# Tuning an antibody against a Bacteroides winged helix domain

The starting design is an antibody Fv, made of heavy chain (HC) and light chain (LC) variable domains, set against a winged helix-turn-helix domain-containing protein from Bacteroides. All structures here are computed, and so is every verdict on whether a swap helps, hurts or leaves binding alone.

Target sequence: MEIHLANLRYVYDSHEFYVDDRKIQVRPQSASLLLLFLKAPYYTVTKEEIISSLWRQGDSNAGDRVRRALSDLRAFFRENSVNLSIESSGYVHSLAVLKR

Starting design: VH: EVKLEESGGGLVQPGGSMKLSCAASGFTFSDYPMNWVRQSPEKGLEWVAEIGNPANSYAIYYAESVKERFTILRDDSKSSVYLQMNSLRAEDTGIYYCSRLYFKITSSRYIFMDVWGAGTTVTVSS VL: DIQMTQSPTSLSASVGETVTITCRTSENAIFGLTWYQQKQGKSPQVLVYNNKNLADGVPSRFSGSGSGTQYSLKINSLQPEDFGTYYCQHMVFGPSTFGGGTKLEIK

Structure prediction before any mutation:
């Protein structure tokens, strides 16, 4: 079973990510966040869902951690030429397919 | 009045085909993803398929048990969703509902099937 | 696929009693759990969404709770109209899963 979005592909059985059919390594936190997005209906998640998924407990630093996790995932997309962006509006974050 | 009305059910032999229709009225159909859910005494409610609305690029999803045998389609100009069922098996017997997906995400997630039709019965028997 | 296990499968109770129906999930139900009520011969109707929020028109004697892998629907002071079958659901991208149902019968 696989998830395919833009030029990104995830294989459930092997837990592997591919960009343009090249296997890539994804840091654990970015992999977890990316999987959260990929599993979400219409690739849309809330800040609270990110917190509970990645760290199981919130604290005063949770907002900073969410910002860093999203920034790291955006950097991963740029560094690996993934045709995805993260669109944010208030507490809501969505994957969007970049044209080209 | 928001309404969903299924049709097209009936008796069919194993290996046969059938097409279900669901006509929607009373709302802007193109604003909503649509689903088929079936029900049998043995399994209760079982999700079958979903088709997204235009804003979600008509994304399509199937339950593993029906993948490659069933095809979900929508026609926004007719406010209708369809389920083409091929290679039918006895375990496909049940009541088939279409349902509208309410999906709104703000600081909280609102996702649920808020409108259901009355269902149409499919019986797969030799 | 997330597995949804409801208990009990059936339950007999009297008007005025309080009952609790449980839904356990094989993974965290991160995107929220929904409860539906289905009365005999009718299609399902949403009762509770996102674990604890009552749908419009649902009486306050219904309440949802839970997090992680364990969720409950509680019905205080049962009324005659509450008898029927209750289903939990979690929606993910890809497989959407219902629990097996809990039939609530009048005793």
């Amino acid at each position: 079973m696989e998830i395919h979005l833009a030029n990104l592909r995830y294989v459930y059985d092997s837990h592997e990510f591919y960009v343009d059919d090249r296997k890539i390594q994804v840091r654990p936190q970015s992999a977890s966040l990316l999987l959260l997005f990929l599993k979400a209906p219409y690739y849309t998640v809330t800040k609270e869902e990110i917190i509970s998924s990645l760290w199981r407990q919130g604290d005063s630093n949770a907002g900073d951690r969410v910002r860093r996790a999203l920034s790291d995932l955006r950097a991963f997309f740029r560094e690996n030429s993934v045709n995805l962006s993260i669109e944010s509006s208030g507490y809501v974050h969505s994957l969007a397919v970049l044209k080209r | 009045e928001v309404k969903l009305e299924e049709s097209g059910g009936g008796l069919v032999q194993p290996g046969g085909s059938m097409k279900l229709s669901c006509a929607a009225s009373g709302f802007t159909f193109s604003d909503y993803p649509m689903n088929w859910v079936r029900q049998s005494p043995e399994k209760g409610l079982e999700w079958v398929a979903e088709i997204g609305n235009p804003a979600n690029s008509y994304a399509i999803y199937y339950a593993e048990s029906v993948k490659e045998r069933f095809t979900i389609l929508r026609d926004d100009s007719k406010s209708s969703v369809y389920l083409q069922m091929n290679s039918l098996r006895a375990e496909d017997t049940g009541i088939y509902y279409c349902s509208r997906l309410y999906f709104k995400i703000t600081s909280s997630r609102y996702i649920f099937m808020d409108v259901w039709g009355a269902g149409t019965t499919v019986t797969v028997s030799s | 696929d997330i597995q949804m296990t409801q208990s009990p499968t059936s339950l007999s109770a009297s008007v005025g009693e309080t009952v609790t129906i449980t839904c356990r999930t094989s993974e965290n139900a991160i995107f929220g759990l929904t409860w539906y009520q289905q009365k005999q011969g009718k299609s399902p109707q949403v009762l509770v969404y996102n674990n604890k929020n009552l749908a419009d028109g649902v009486p306050s004697r219904f309440s949802g709770s839970g997090s992680g892998t364990q969720y409950s629907l509680k019905i205080n002071s049962l009324q005659p109209e509450d008898f029927g079958t209750y289903y939990c659901q979690h929606m993910v991208f890809g497989p959407s899963t219902f629990g097996g149902g809990t039939k609530l019968e009048i005793k």

Numbering runs sequentially along each chain, without an antibody scheme. Binder residues carry HC or LC, and unprefixed residues belong to the target.

The antibody sits around the target loop containing P41 and Y42. HC P33, HC N56 and HC F103 gather around Y42, and HC E50 hydrogen bonds to it. The third HC loop reaches on to T44, E49, Y91 and V92, while LC F31 and LC F93 cover K39 through P41. Each variant is built from, and compared with, the best design so far, called the reference.

## HC I105F

HC I105, in the third HC loop, rests against the strand residues T44 and V92. What happens when it becomes phenylalanine?

Predicted affinity decreases. The ring keeps both neighbors and adds V45 and T46, but HC F103 loses touch with P41. The extra bulk may shift the loop at a cost the new contacts cannot repay.

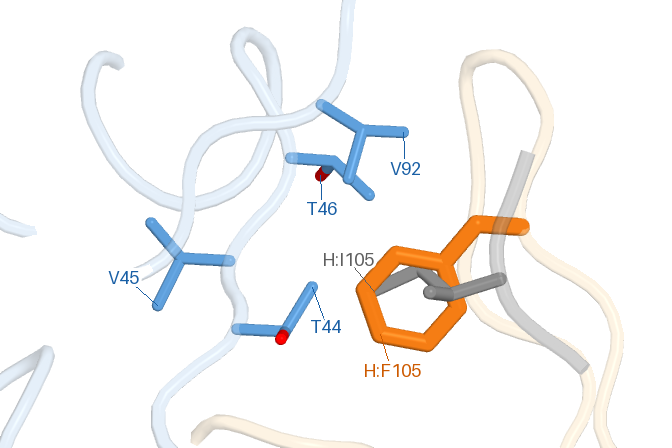
HC I105F beside T44, V45, T46 and V92, with the old side chain gray, the new one orange and target residues blue. In every panel, a dashed line is a polar contact in that particular model; the text goes by what most predictions agree on, which may be fewer bonds.

## LC F31L

In the first LC loop, LC F31 lies against L36, K39, A40, P41 and E49. How does leucine, hydrophobic but without a ring, fare here?

The modelled interaction gets much weaker. The variant cannot be placed reliably on the target, so its contacts are unknown. A broad, nonpolar ring may be needed to span this patch.

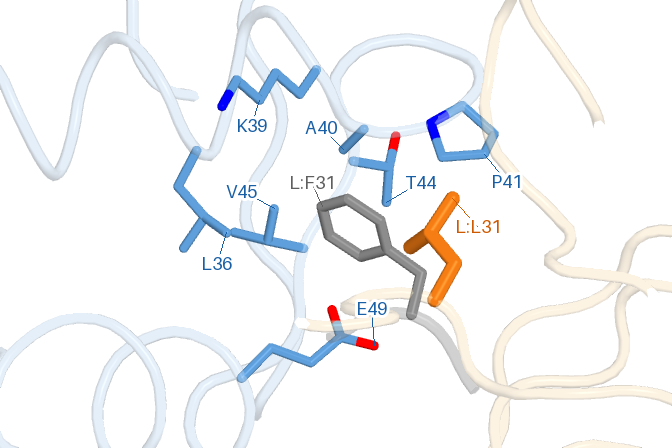
LC F31L laid onto the reference pose, near L36, K39, A40, P41 and E49.

## HC I105Y

Tyrosine offers a ring tipped with a hydroxyl. What does it do in place of HC I105, against T44 and V92?

It lowers predicted affinity. Tyrosine touches the same residues and makes no hydrogen bond to the target. HC L101 gains Y42 and LC I30 gains S53, but HC F103 again loses P41. Ring size seems the likely problem.

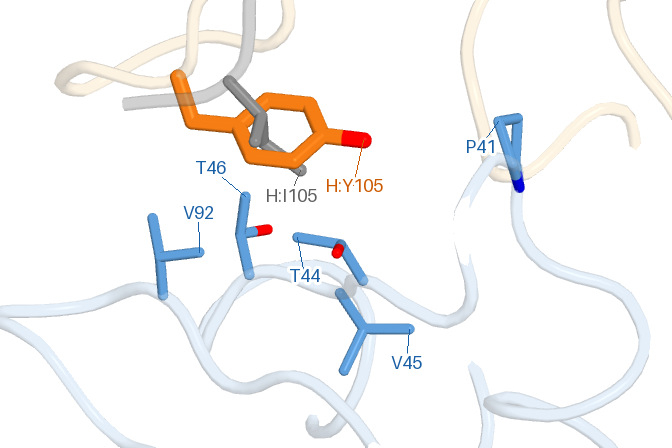
HC I105Y with P41, T44, V45, T46 and V92.

## LC G94Q

LC G94, in the third LC loop, has no consistent contact with the target. What comes of giving it a glutamine side chain?

The modelled interaction gets stronger, and this variant becomes the reference. Glutamine only grazes M1, while HC E50 and HC A59 settle against Y42. The benefit may be indirect, with a less flexible loop adjusting how the antibody sits.

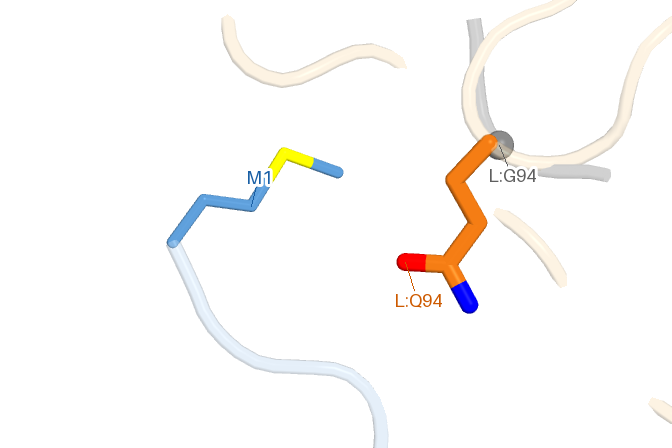
LC G94Q next to M1.

## LC F31H

Histidine has a smaller, more polar ring than phenylalanine. How does it compare with LC F31 against L36, K39 through P41, and E49?

Predicted affinity falls sharply, and no dependable pose emerges. Taken with the leucine result, this suggests that neither a ring nor hydrophobicity is enough alone. Phenylalanine supplies both.

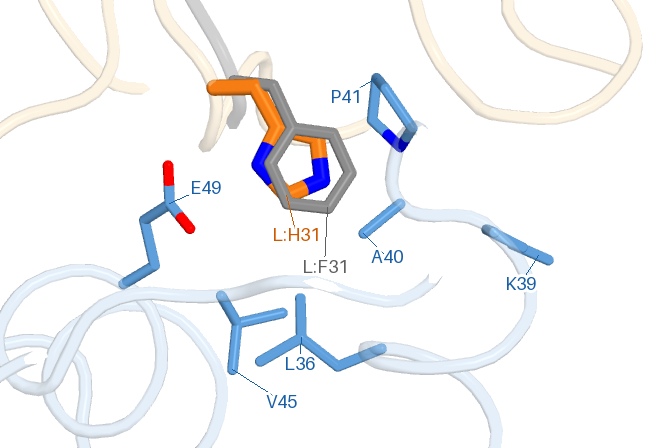
LC F31H with L36, K39, A40, P41, V45 and E49.

## HC I105Y alongside LC Q94

In the reference carrying LC Q94, HC I105 still touches T44 and V92. How does tyrosine behave in this setting?

Once more the modelled interaction gets weaker. The contacts are unchanged and do not explain the loss, though the repeat supports the idea that large rings fit poorly here.

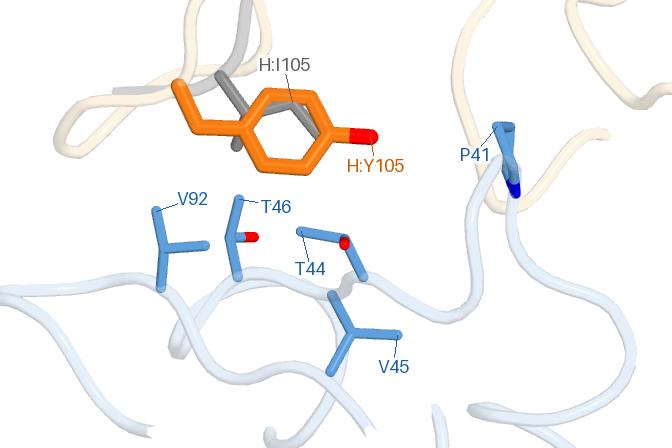
HC I105Y in the LC Q94 background, near T44, V45, T46 and V92.

## HC F103Y

HC F103, in the third HC loop, leans on P41 and Y42. What difference does adding a hydroxyl make?

Predicted affinity increases, so HC Y103 joins LC Q94 in the reference. The tyrosine keeps Y42 and lets go of P41. Elsewhere, HC I105 reaches V45 and T46, and LC E27 forms a salt bridge with K39. The hydroxyl shows no hydrogen bond to the target, so the gain probably comes from a small repositioning of the interface.

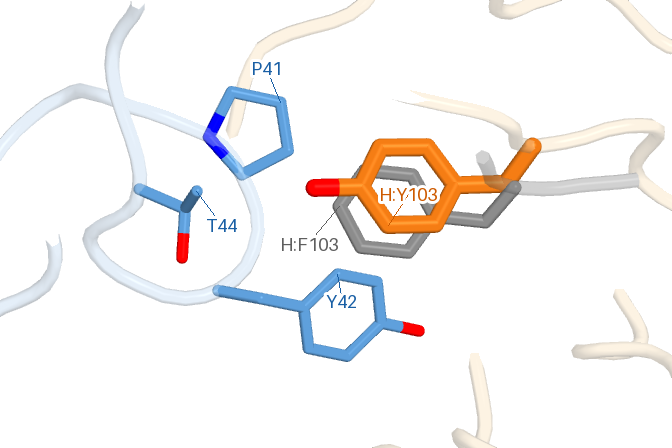
HC F103Y beside P41, Y42 and T44.

## HC Y103P

HC Y103 now lies against Y42. What follows if proline, which constrains the backbone, takes its place?

The modelled interaction becomes far weaker. Proline still touches Y42, and HC I111 joins it, but Y42 loses its hydrogen bond with HC E50 and its contacts with HC A59 and HC Y61. Removing the aromatic ring, or kinking the loop, probably disturbs the cradle around Y42.

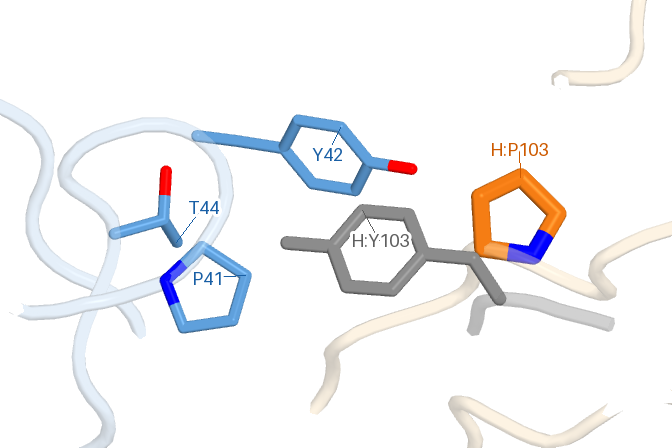
HC Y103P beside P41, Y42 and T44.

## HC I105V

In the current reference, HC I105 runs along T44, V45 and T46. Does trimming it to valine matter?

Predicted affinity holds about level, and the reference keeps isoleucine. Valine touches T44 and V92. Since both aromatic swaps did worse, this strand surface appears to suit compact, branched side chains.

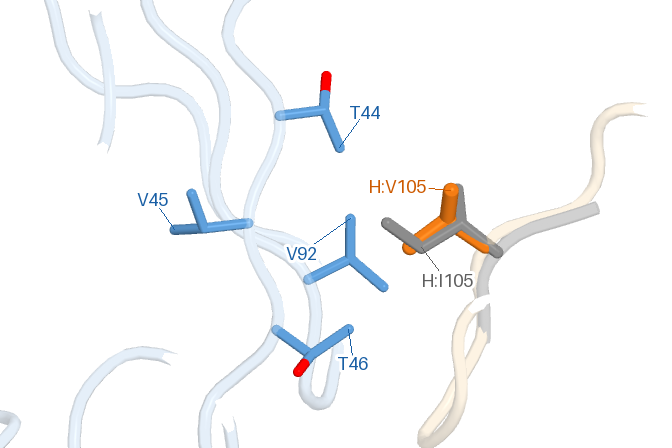
HC I105V with T44, V45, T46 and V92.

## LC I30Q

LC I30, in the first LC loop, meets L36, E49, S52 and S53. What is the effect of a polar glutamine there?

The modelled interaction is essentially unchanged, and the swap is not kept. Glutamine retains only E49. Hydrogen bonds appear from HC S108 to E48 and from LC N28 to the S52 backbone, while HC P33 and HC I105 lose contacts. The gains and losses may cancel.

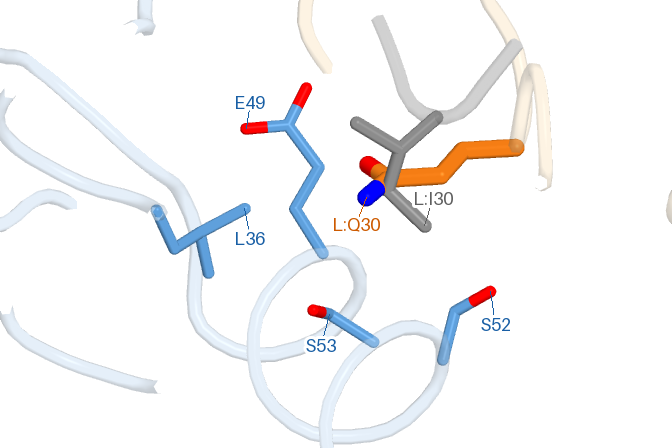
LC I30Q among L36, E49, S52 and S53.

## HC R109H

From the third HC loop, HC R109 hydrogen bonds to the T44 backbone and forms a salt bridge with E49. How does histidine do in this role?

Predicted affinity drops. Histidine keeps the T44 bond, touches P41 and hydrogen bonds to E49, but the salt bridge is gone. HC I105 also slips off V45 and T46, and HC S107 off Y91. A mostly neutral side chain probably cannot replace arginine's charge and reach, even with new contacts.

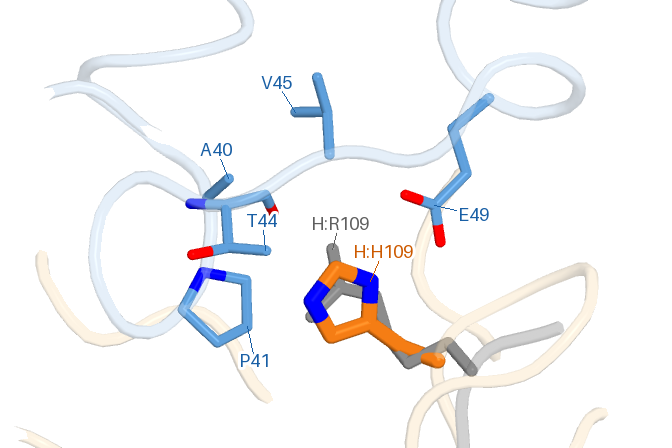
HC R109H with A40, P41, T44, V45 and E49.

## HC E50Q

HC E50, in the second HC loop, hydrogen bonds to Y42. What changes with glutamine, similar in shape but uncharged?

Predicted affinity stays about the same, so glutamate remains. The hydrogen bond survives, while LC F93 picks up Y42 and LC Q94 picks up I3. The negative charge seems dispensable here.

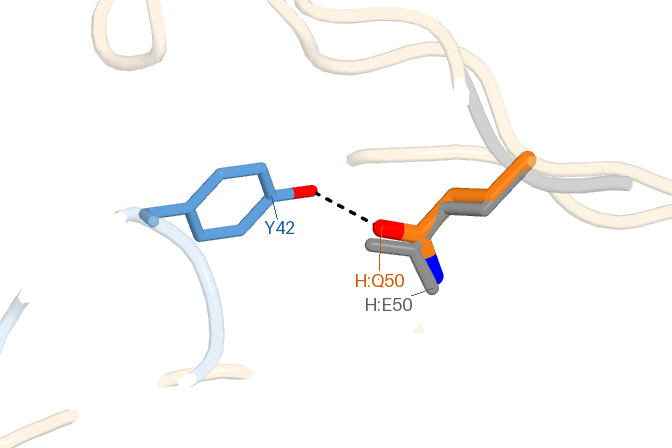
HC E50Q next to Y42.

## LC I30V

Valine is one carbon smaller than LC I30, which touches L36, E49, S52 and S53. How does the design respond to that swap?

The modelled interaction is about as strong as before, and the reference stands. Valine keeps L36 and E49 and gives up the serines. Glutamine lost them too, suggesting that they contribute little.

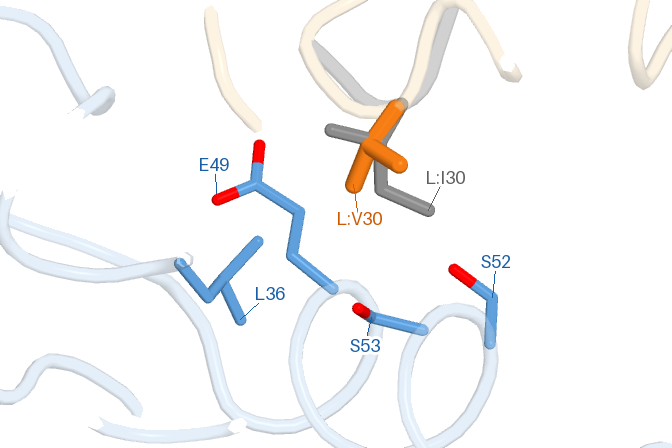
LC I30V among L36, E49, S52 and S53.

## LC P95I

LC P95 sits in the third LC loop without any lasting target contact. What happens when isoleucine replaces it?

Predicted affinity increases greatly, making this variant the reference. Isoleucine itself just brushes M1. However, LC E27 now lies against Y12 and hydrogen bonds to it, and LC V92 meets K39, while LC I30 leaves E49 and S53. Releasing proline's backbone constraint may let the loop and its neighbors fit the target more closely.

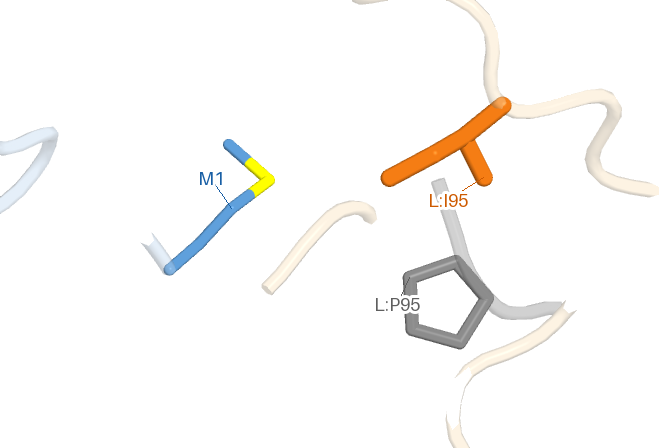
LC P95I near M1, with the previous binder laid onto the new pose.

## LC F93Q

LC F93, in the same loop, now nestles among M1, I3, Y10, Y12, L35, L38 and K39, and its backbone hydrogen bonds to that of K39. What does glutamine do here?

The modelled interaction weakens. The backbone bond persists, but of those neighbors only K39 remains. LC E27 also loses its hydrogen bond to Y12, and contacts around Y42 reshuffle. This largely hydrophobic pocket probably suits a nonpolar ring better than an amide.

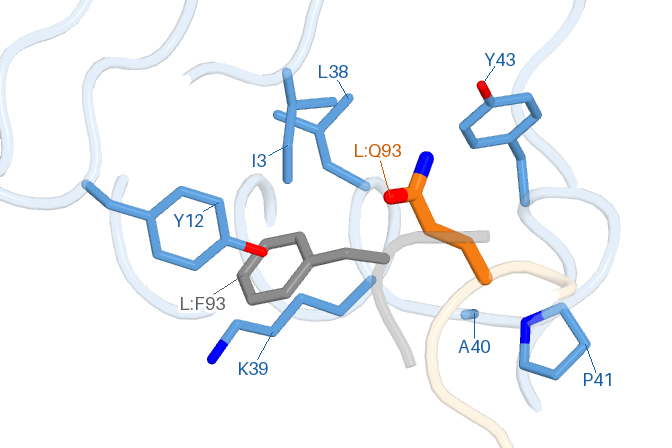
LC F93Q with I3, Y12, L38, K39, A40, P41 and Y43.

## The design with LC G94Q, HC F103Y and LC P95I

The best design overall carries these three swaps, and its predicted affinity is far higher than that of the starting design.

Final design: VH: EVKLEESGGGLVQPGGSMKLSCAASGFTFSDYPMNWVRQSPEKGLEWVAEIGNPANSYAIYYAESVKERFTILRDDSKSSVYLQMNSLRAEDTGIYYCSRLYYKITSSRYIFMDVWGAGTTVTVSS VL: DIQMTQSPTSLSASVGETVTITCRTSENAIFGLTWYQQKQGKSPQVLVYNNKNLADGVPSRFSGSGSGTQYSLKINSLQPEDFGTYYCQHMVFQISTFGGGTKLEIK

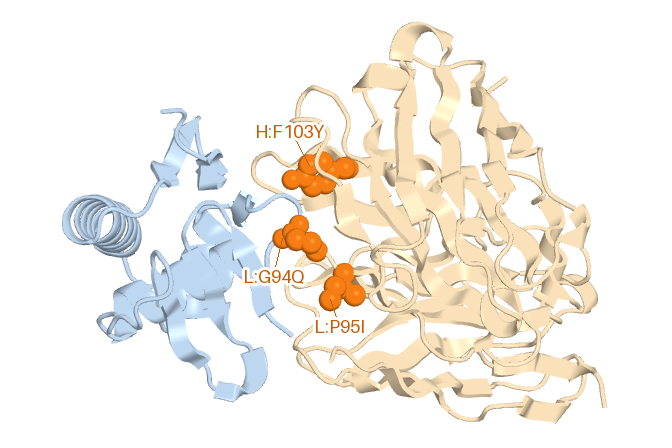
The whole final complex, with the target pale blue, the binder pale orange and side chains that differ from the start as orange spheres.

## What this target wants from a binder

The predictions favor a binder that grips the stretch from K39 to Y42 with aromatic rings: phenylalanine at LC 31 over K39 through P41, phenylalanine at LC 93 in the neighboring hydrophobic pocket, and tyrosine at HC 103 against Y42. They also favor arginine at HC 109 opposite E49, and a compact isoleucine or valine at HC 105. Glutamate or glutamine at HC 50 can supply the hydrogen bond to Y42, and LC 30 accepts isoleucine, valine or glutamine.

In the third LC loop, the models prefer glutamine and isoleucine to the original glycine and proline, although neither position began with a steady contact. In the final design, LC Q94 hydrogen bonds to the backbones of L38, A40 and Y42, while LC I95 probably acts through loop shape.

The swaps to avoid, by these predictions, are leucine or histidine at LC 31 and proline at HC 103 above all, followed by large rings at HC 105, histidine at HC 109 and glutamine at LC 93.